Lipopolysaccharide heptosyltransferase 1, from Gammaproteobacteria, presents a site of mixed chemistry. Alanines and isoleucines on its helices and strands form a nonpolar surface, bordered by aspartates, histidines and exposed backbone. A binder has to cover that surface while accommodating polar groups that would otherwise bond to water.

Target sequence: MRVLIVKTSSMGDVLHTLPALTDAQQAIPGIKFDWVVEEGFAQIPSWHAAVERVIPVAIRRWRKAWFSAPIKAERKAFREALQAENYDAVIDAQGLVKSATLVTRLAHGVKHGMDWQTAREPLASLFYNRKHHIAKQQHAVERTHPANCLPKVWAIANHKPRAIMLSHSIS

Starting minibinder, 73 residues: DRSEVDRLYRALLDLKREYERLAEESGLPSSAFSILYEVIIDFLRENPEQFRRRFRVLESNYRRAIERLRRAQ

Co-folded model of the target and the binder:
């Protein structure tokens, strides 16, 4: 079983992912990982014996000169490295449209990520084949809280069709 | 047998929820572990005999992950 991990930042998040790989090795002996990570953290995944390849990204640096010849060559080399393997699972642990579009979409394999309600950016969930709910406290949503601007009109202005919620019957 | 697999799966989901709750309270990321372990569990559940044999490892891994979070407080 070969799995791609898409967890690029922060340094703490990358560090806290290492025990998950150790636990996976115990559950499935011989499991192997490739890991997409920001270039500044690339040493961290390399510490783990189950990681076969570390595939660096430099999204912030690439944005500064996205169309320059050196950066276009780096982005091409990244895409080729990413697409050199076919993965049993591609796990996007970021929940961001940026990682979904620039990395996860391009990889070969079944794409796993957070569902609409869990992802930090819900639109990222549109790029996953398998969508996972992760339990959170309800108050974690308050800082993106438009309700103070729309107290009584939220039912009208916040018109999410009920038919979208029927997507749970697909899984 | 299928009822046993479902019971064991629900026990793992309870541990998953406890792990996620503690990670959220500690401000630690939980998505990589939670998604990866659901992928592994789903893979193993395709063969009920295999899943029953691996259940104790899966349970132990969740309990250790929970304990690591409790010690990190």
């Amino acid at each position: 079983m070969r799995v791609l991990i898409v967890k690029t930042s922060s340094m703490g998040d990358v560090l806290h992912t290492l025990p998950a790989l150790t636990d996976a090795q115990q559950a499935i002996p011989g499991i192997k990982f490739d890991w997409v990570v920001e270039e500044g953290f690339a040493q961290i995944p390399s510490w783990h014996a189950a990681v076969e390849r570390v595939i660096p990204v430099a999204i912030r640096r690439w944005r500064k000169a996205w169309f320059s010849a050196p950066i276009k060559a780096e982005r091409k080399a990244f895409r080729e490295a990413l697409q050199a393997e076919n993965y049993d699972a591609v796990i996007d642990a970021q929940g961001l449209v940026k990682s979904a579009t620039l990395v996860t979409r391009l990889a070969h394999g079944v794409k796993h990520g957070m569902d609409w309600q869990t992802a930090r950016e819900p639109l990222a969930s549109l790029f996953y084949n398998r969508k996972h709910h992760i339990a959170k406290q309800q108050h974690a949503v308050e800082r993106t809280h438009p309700a103070n601007c729309l107290p009584k009109v939220w039912a009208i202005a916040n018109h999410k069709p009920r038919a979208i919620m029927l997507s749970h019957s697909i899984s | 047998d299928r009822s046993e697999v479902d019971r064991l799966y629900r026990a793992l989901l309870d541990l998953k929820r406890e792990y996620e709750r503690l990670a959220e309270e500690s401000g630690l990321p939980s998505s990589a572990f939670s998604i990866l372990y659901e992928v592994i569990i789903d893979f193993l559940r395709e063969n009920p005999e295999q899943f029953r044999r691996r259940f104790r490892v899966l349970e132990s891994n969740y309990r250790r992950a929970i304990e690591r979070l409790r010690r990190a407080q």

Every structure and every change in binding described here was predicted by computation, and none was measured.

At the start, binder helix 2 laid I35, L36, V39 and I40 on the nonpolar surface. Helix 1 met the target loop from H133 to Q137, and helix 3 met target D23 and Q26. Each variant was made from the reference, meaning the best binder so far, and compared with it.

## Variant 1: L36->A, N61->F

Relative to the starting design, L36->A with N61->F probably bound far worse. In binder helix 2, L36 had rested against target A20, A24, F33 and I91, while N61 in helix 3 had hydrogen-bonded to the backbone of target D23. The variant could not be placed reliably. Alanine would leave a gap and phenylalanine cannot make that bond, so either mutation could have been responsible.

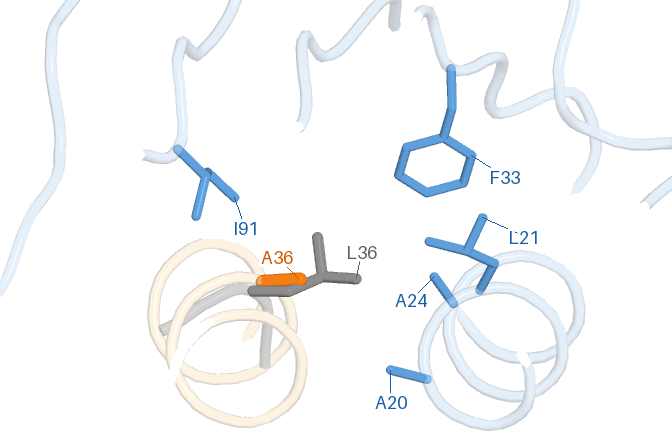
L36->A is overlaid on the reference pose near target A20, A24, F33 and I91, with the old side chain gray, the new one orange and target residues blue. Only one of the repeated predictions is pictured each time, with dashes for its possible hydrogen bonds; a bond that most other predictions lack is treated as absent in the text.

## Variant 2: A32->L, F33->Y

The predicted outcome for A32->L with F33->Y, against the starting design, was a gain. Both sat early in helix 2. Binder A32 had touched only target T17, whereas leucine also reached I5 and A93. Tyrosine kept the ring's contacts with target A20 and D23 and added a hydrogen bond to D23.

Fuller nonpolar packing and a hydroxyl beside the aspartate plausibly outweighed losses elsewhere, including the bond from binder K16 to the backbone of target H133. Neither mutation was tested alone, and both were carried into the new reference.

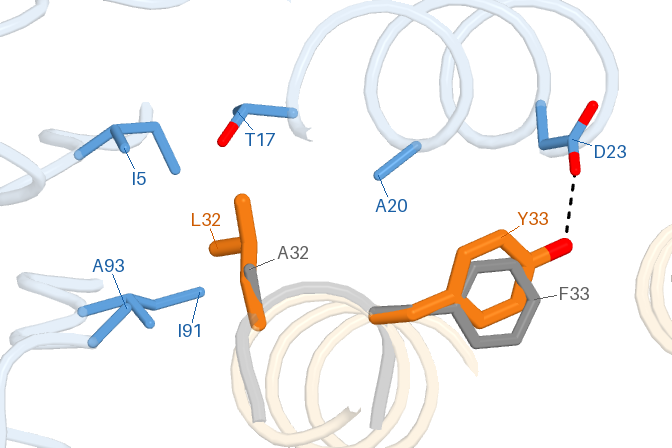
A32->L and F33->Y are shown with target I5, T17, A20, D23 and A93.

## Variant 3: L36->G, R64->T

Modelling L36->G with R64->T suggested much poorer binding. Glycine reduced the leucine's packing to a glancing contact with target I91, and threonine in helix 3 lost the arginine's hydrogen bond to target Q26. The binder shifted, and its R68 lost a salt bridge to target D23. An emptied hydrophobic pocket would fit both this result and variant 1, although each included a second mutation.

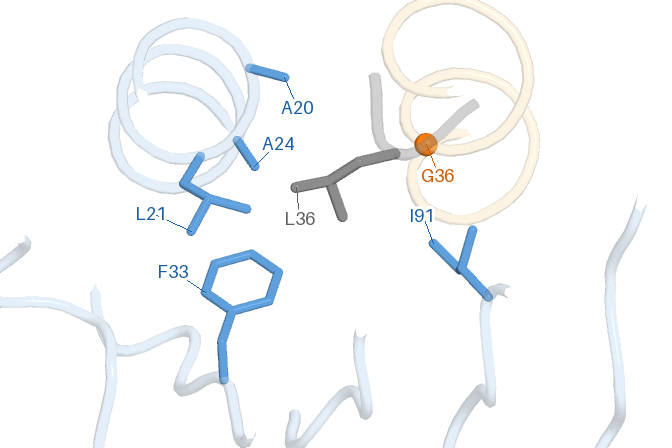
L36->G is shown with target A20, L21, A24, F33 and I91.

## Variant 4: E20->K, Y33->W, L44->E

With E20->K, Y33->W and L44->E, predicted binding suffered badly. Binder E20 had hydrogen-bonded to the backbone of target A135, binder Y33 had bonded to target D23, and binder L44 had lain against target I28. The mutations reversed a charge, exchanged the phenol for a bulkier ring and put an acid beside a nonpolar residue. No dependable pose emerged to show which mattered.

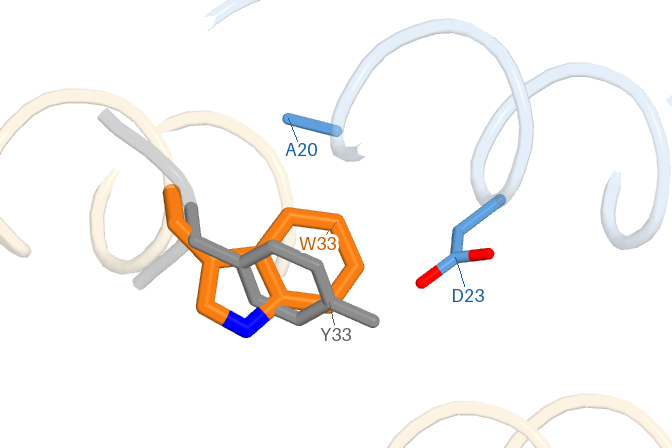
Y33->W is overlaid on the reference pose beside target A20 and D23.

## Variant 5: S31->N, L32->F, V57->F

Carrying S31->N, L32->F and V57->F, the binder was expected to interact far more weakly than the reference. Yet asparagine added a hydrogen bond to the backbone of target A93, and binder F32 extended the leucine's contacts to target A20, L21 and I91. In helix 3, F57 only grazed target Q26 and A27, where valine had packed against Q26. Binder I35 and L36 lost target H112 and A24, respectively, so the added bulk may have disturbed the seating of helix 2.

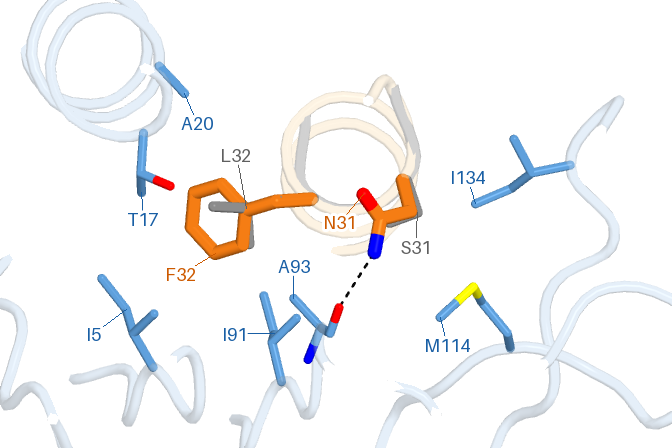
L32->F and S31->N are shown with target I5, T17, A20, I91, A93 and M114.

## Variant 6: I35->D, Y37->F, R54->E

The combination of I35->D, Y37->F and R54->E greatly underperformed the reference in the prediction. Binder I35 had covered target strand residues I91, H112, G113 and H132. Binder Y37 had hydrogen-bonded to the target backbone at D23, and binder R54 at Q26 and A27. Burying an aspartate against the strands would cost it its hydration, a plausible cause, but the variant's position on the target was uncertain.

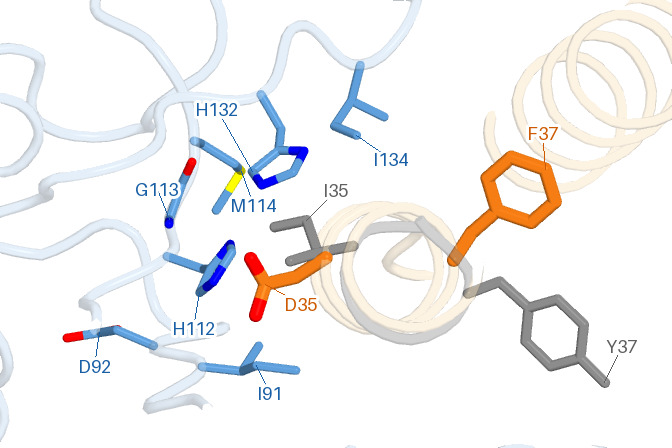
I35->D and Y37->F are overlaid on the reference pose with target I91, H112, G113 and H132.

## Variant 7: K16->R, L58->F

Compared with the reference, K16->R with L58->F probably bound far worse. Both original residues had been marginal to the interface. Arginine in helix 1 now hydrogen-bonded to the backbone of target H133, and phenylalanine in helix 3 settled against target A27. However, the binder moved and its R54 lost the backbone bond to target Q26. These contacts did not explain so large a decline.

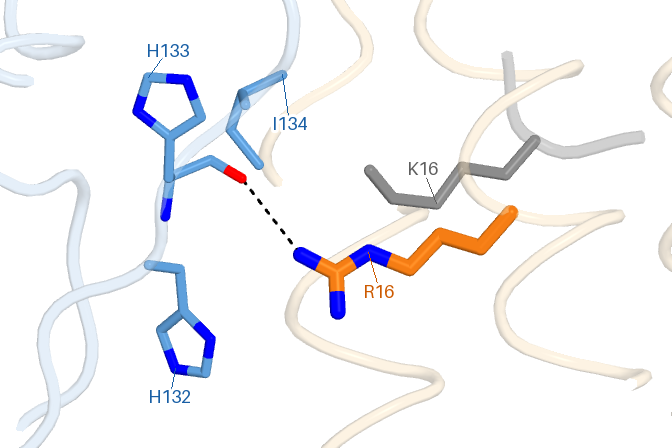
K16->R is shown with target H132, H133 and I134.

## Variant 8: K16->R, E20->K, L44->D

The computed outcome for K16->R, E20->K and L44->D was a large loss, and no trustworthy pose was found. As in variant 4, the charge facing target I134 and A135 was reversed, and an acid replaced the leucine beside target I28. K16->R had also appeared in a losing variant, so all three remained suspects.

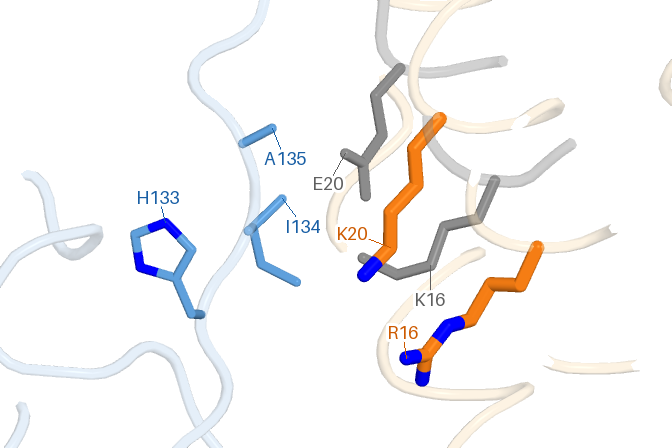
E20->K and K16->R are shown with target H133, I134 and A135.

## Variant 9: K16->L, P29->A, R54->V

Calculations on K16->L, P29->A and R54->V suggested much poorer binding and left the pose unresolved. Binder K16 had only brushed target H133, while P29, in the loop before helix 2, had rested on target D13. Alanine may have loosened that loop, and valine's side chain could not replace the arginine's hydrogen bonds to the backbone of target Q26 and A27.

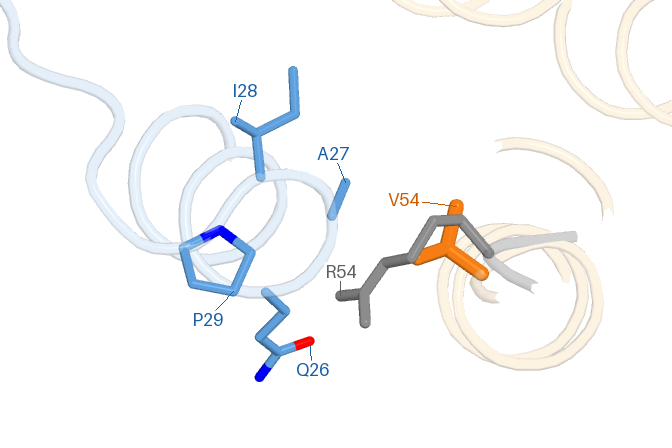
R54->V is overlaid on the reference pose near target Q26, A27, I28 and P29.

## Variant 10: D14->E, Y37->F, V39->I

With D14->E, Y37->F and V39->I, predicted binding improved. In helix 2, isoleucine kept the valine's contact with target H112 and, with one more carbon, reached A89 and I91. Phenylalanine gave up the tyrosine's bond to the backbone of target D23 but packed against both D23 and A24. Position 14 in helix 1 made no lasting contact in either form.

Binder L36 lost target A24 and binder L44 lost target I28, but the new nonpolar packing seems to have more than compensated. Individual contributions were not separated, and all three mutations entered the reference.

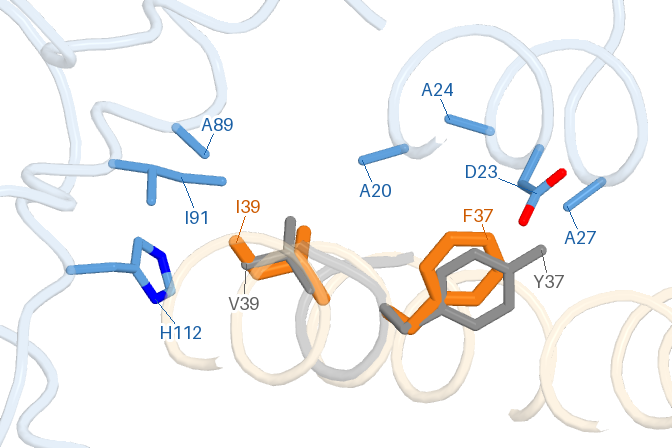
V39->I and Y37->F are shown with target D23, A24, A89, I91 and H112.

## Variant 11: E24->R, E38->S

Carrying E24->R and E38->S, the binder roughly matched the reference in predicted strength. In helix 1, position 24 traded target K136 for A135. In helix 2, the short serine lost the glutamate's hydrogen bond to target H132 and scarcely reached that residue. The bond thus looked dispensable, unless the arginine offset its loss. Neither mutation was kept.

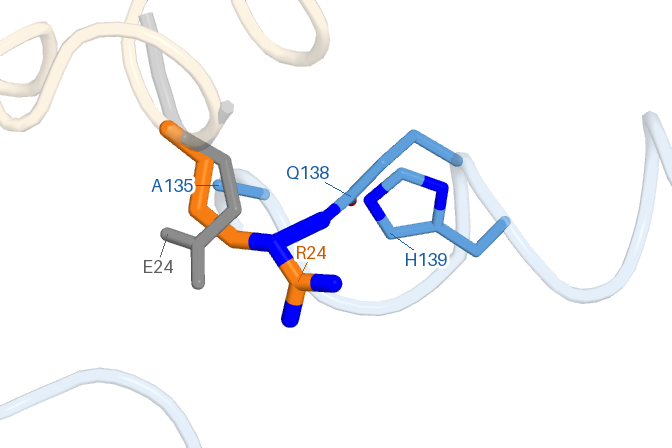
E24->R is shown with target A135, Q138 and H139.

## Variant 12: L28->V, S60->E, L69->A

A binder with L28->V, S60->E and L69->A performed like the reference in the model. Valine and the neighbouring P29 in the binder loop both gained contact with target H16, and binder L36 regained target A24, without evident net benefit. Positions 60 and 69 in helix 3 had no consistent target partner before or after. The reference was retained.

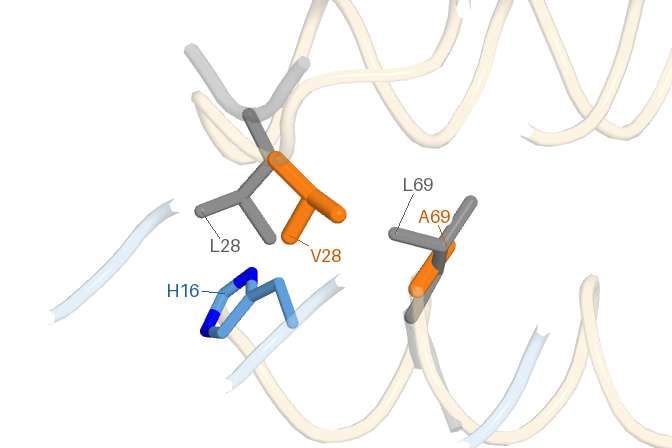
L28->V and L69->A are shown with target H16.

## Variant 13: I35->D, F43->A

Relative to the reference, I35->D with F43->A probably bound far worse, and its placement was unreliable. Aspartate again replaced the isoleucine covering the target strands, while alanine removed the helix 2 ring that had lain on target M1 and I28. The result agreed with variant 6 in suggesting that position 35 tolerates an acid poorly, though losing the ring could also have been costly.

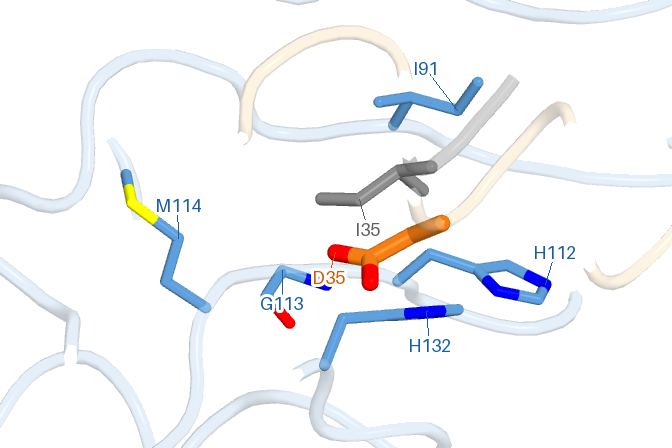
I35->D is overlaid on the reference pose with target I91, H112, G113 and H132.

## Variant 14: S3->E, Y19->L, Q50->R

Modelling S3->E, Y19->L and Q50->R suggested essentially unchanged binding. Positions 3 and 19 in helix 1 and position 50 in helix 3 made no persistent target contact in either design, which probably explains the tolerance. The pose shifted and binder L36 picked up target A24, but the mutations were not carried forward.

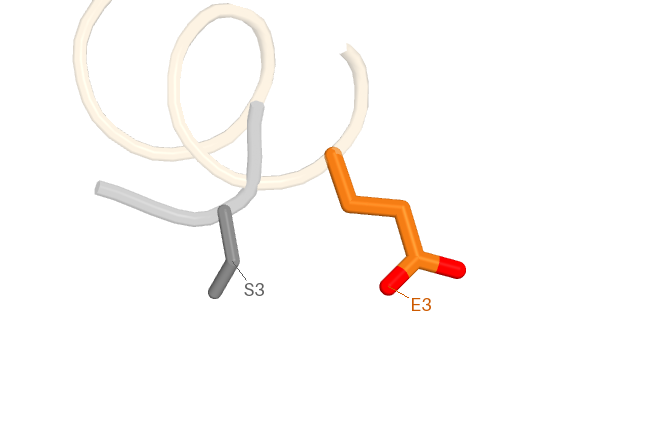
S3->E is shown with no target residue near enough to draw.

## Variant 15: P29->S, I35->T

With P29->S and I35->T, computed binding suffered severely. Threonine still touched target I91 and H132 but lost H112 and G113, and serine lost the proline's faint contact with target D13. The binder shifted, and its E24 gained a bond to the backbone of target Q137. Threonine is branched like isoleucine but smaller and polar, so poorer coverage of the strands was a likely cause, perhaps alongside a more flexible loop.

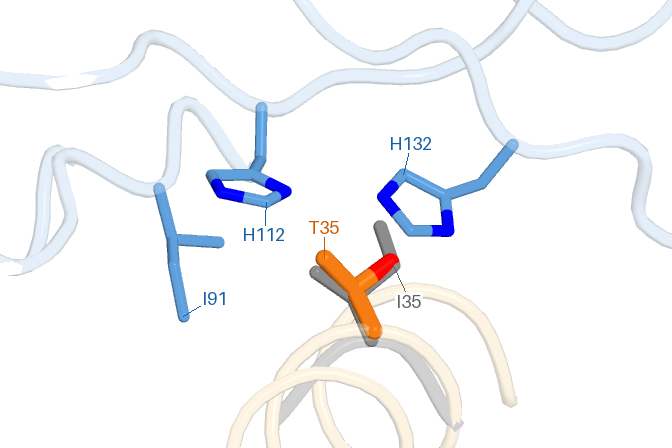
I35->T is shown with target I91, H112 and H132.

## Variant 16: L36->I, R54->W

Carrying L36->I and R54->W, the binder formed a much weaker predicted interaction than the reference, in a different pose. Position 36 left target A20, F33 and I91 for K98 and L102. Position 54 abandoned the backbone of target Q26 and A27 for W116, P122, L123 and L126. Isoleucine's earlier branching may have fitted the pocket poorly, or the arginine's bonds may have been needed to orient the binder.

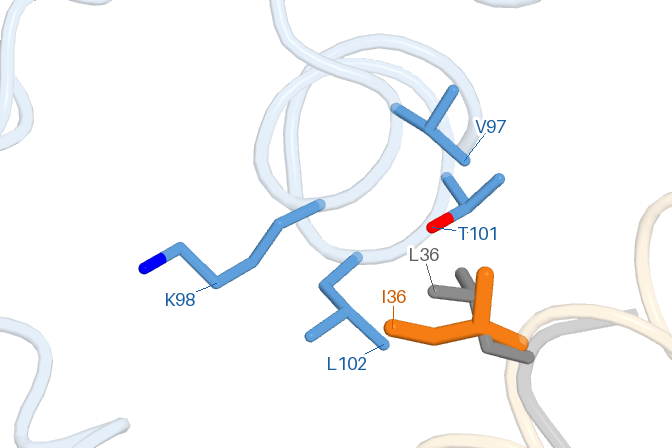
L36->I is shown with target V97, K98, T101 and L102.

## Variant 17: S3->E, E24->R, L28->V

Together, S3->E, E24->R and L28->V were predicted to underperform the reference. Arginine spread across target A135, K136 and Q137, where glutamate had met only K136. Valine reached target H16, and position 3 stayed off the interface. The pose shifted, and binder E20 lost its packing against target A135, which may have contributed. Each mutation had appeared in a neutral variant, so their effects seemed to depend on context.

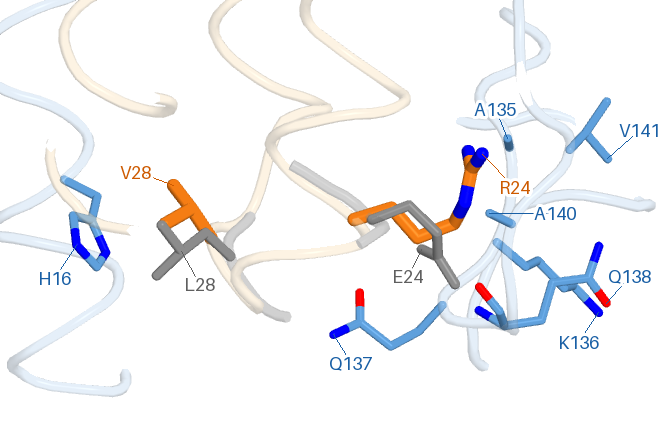
E24->R and L28->V are shown with target H16, A135, K136 and Q137.

## Variant 18: E25->A, E38->D, N61->H

The modelled outcome for E25->A, E38->D and N61->H was a large loss, with no credible pose. Binder E25 in helix 1 had only skimmed target Q137, and binder E38 had given up its bond to target H132 in variant 11 without a net penalty. Suspicion therefore leaned toward histidine replacing the asparagine that bonded to the backbone of target D23, although aspartate at binder position 38 need not behave like serine.

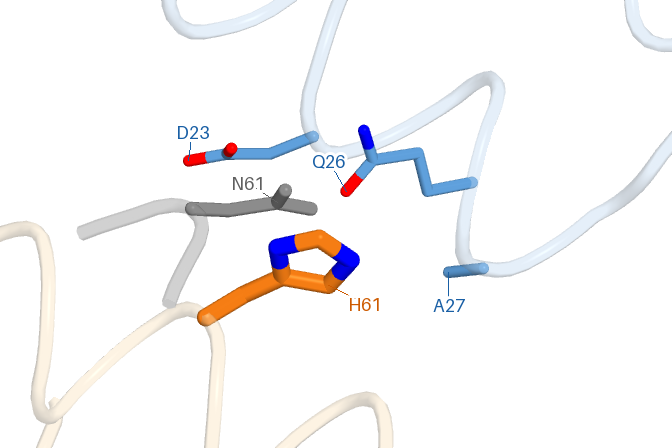
N61->H is shown with target D23, Q26 and A27.

## What the predictions favor

The best design was variant 10, predicted to bind far better than the start and with a confidently modelled interface. It carried D14->E, A32->L, F33->Y, Y37->F and V39->I.

Final sequence: DRSEVDRLYRALLELKREYERLAEESGLPSSLYSILFEIIIDFLRENPEQFRRRFRVLESNYRRAIERLRRAQ

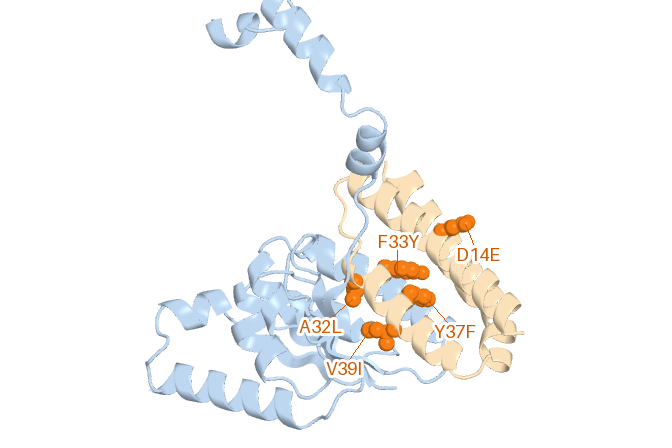
The final complex is shown with the target pale blue, the binder pale orange and the side chains that differ from the start as orange spheres.

The predictions favor a closely fitted nonpolar face on binder helix 2. It has leucine at 32 against target I5, T17 and A93, isoleucines at 35 and 39 on the target strands, and leucine at 36 against target A20, F33 and I91. Binder F37, I40 and F43 extend it over target A24, I28 and M1.

Around that face, they favor hydrogen-bond donors and positive charge near target D23, supplied by binder Y33, N61, R64 and R68. They also favor keeping binder R54 on the backbone of target Q26 and A27, and binder E20 on that of target A135.

Because every variant combined mutations, the cautions are inferences. The best supported are to avoid polar or acidic residues at binder position 35 and very small ones at 36. Replacing binder P29, R54 or N61, or pairing lysine at 20 with an acid at 44, also repeatedly accompanied large predicted losses. Larger rings and extra peripheral contacts were no assurance of a gain; both predicted gains combined a modestly larger aliphatic side chain on helix 2 with a change of one hydroxyl on a nearby ring.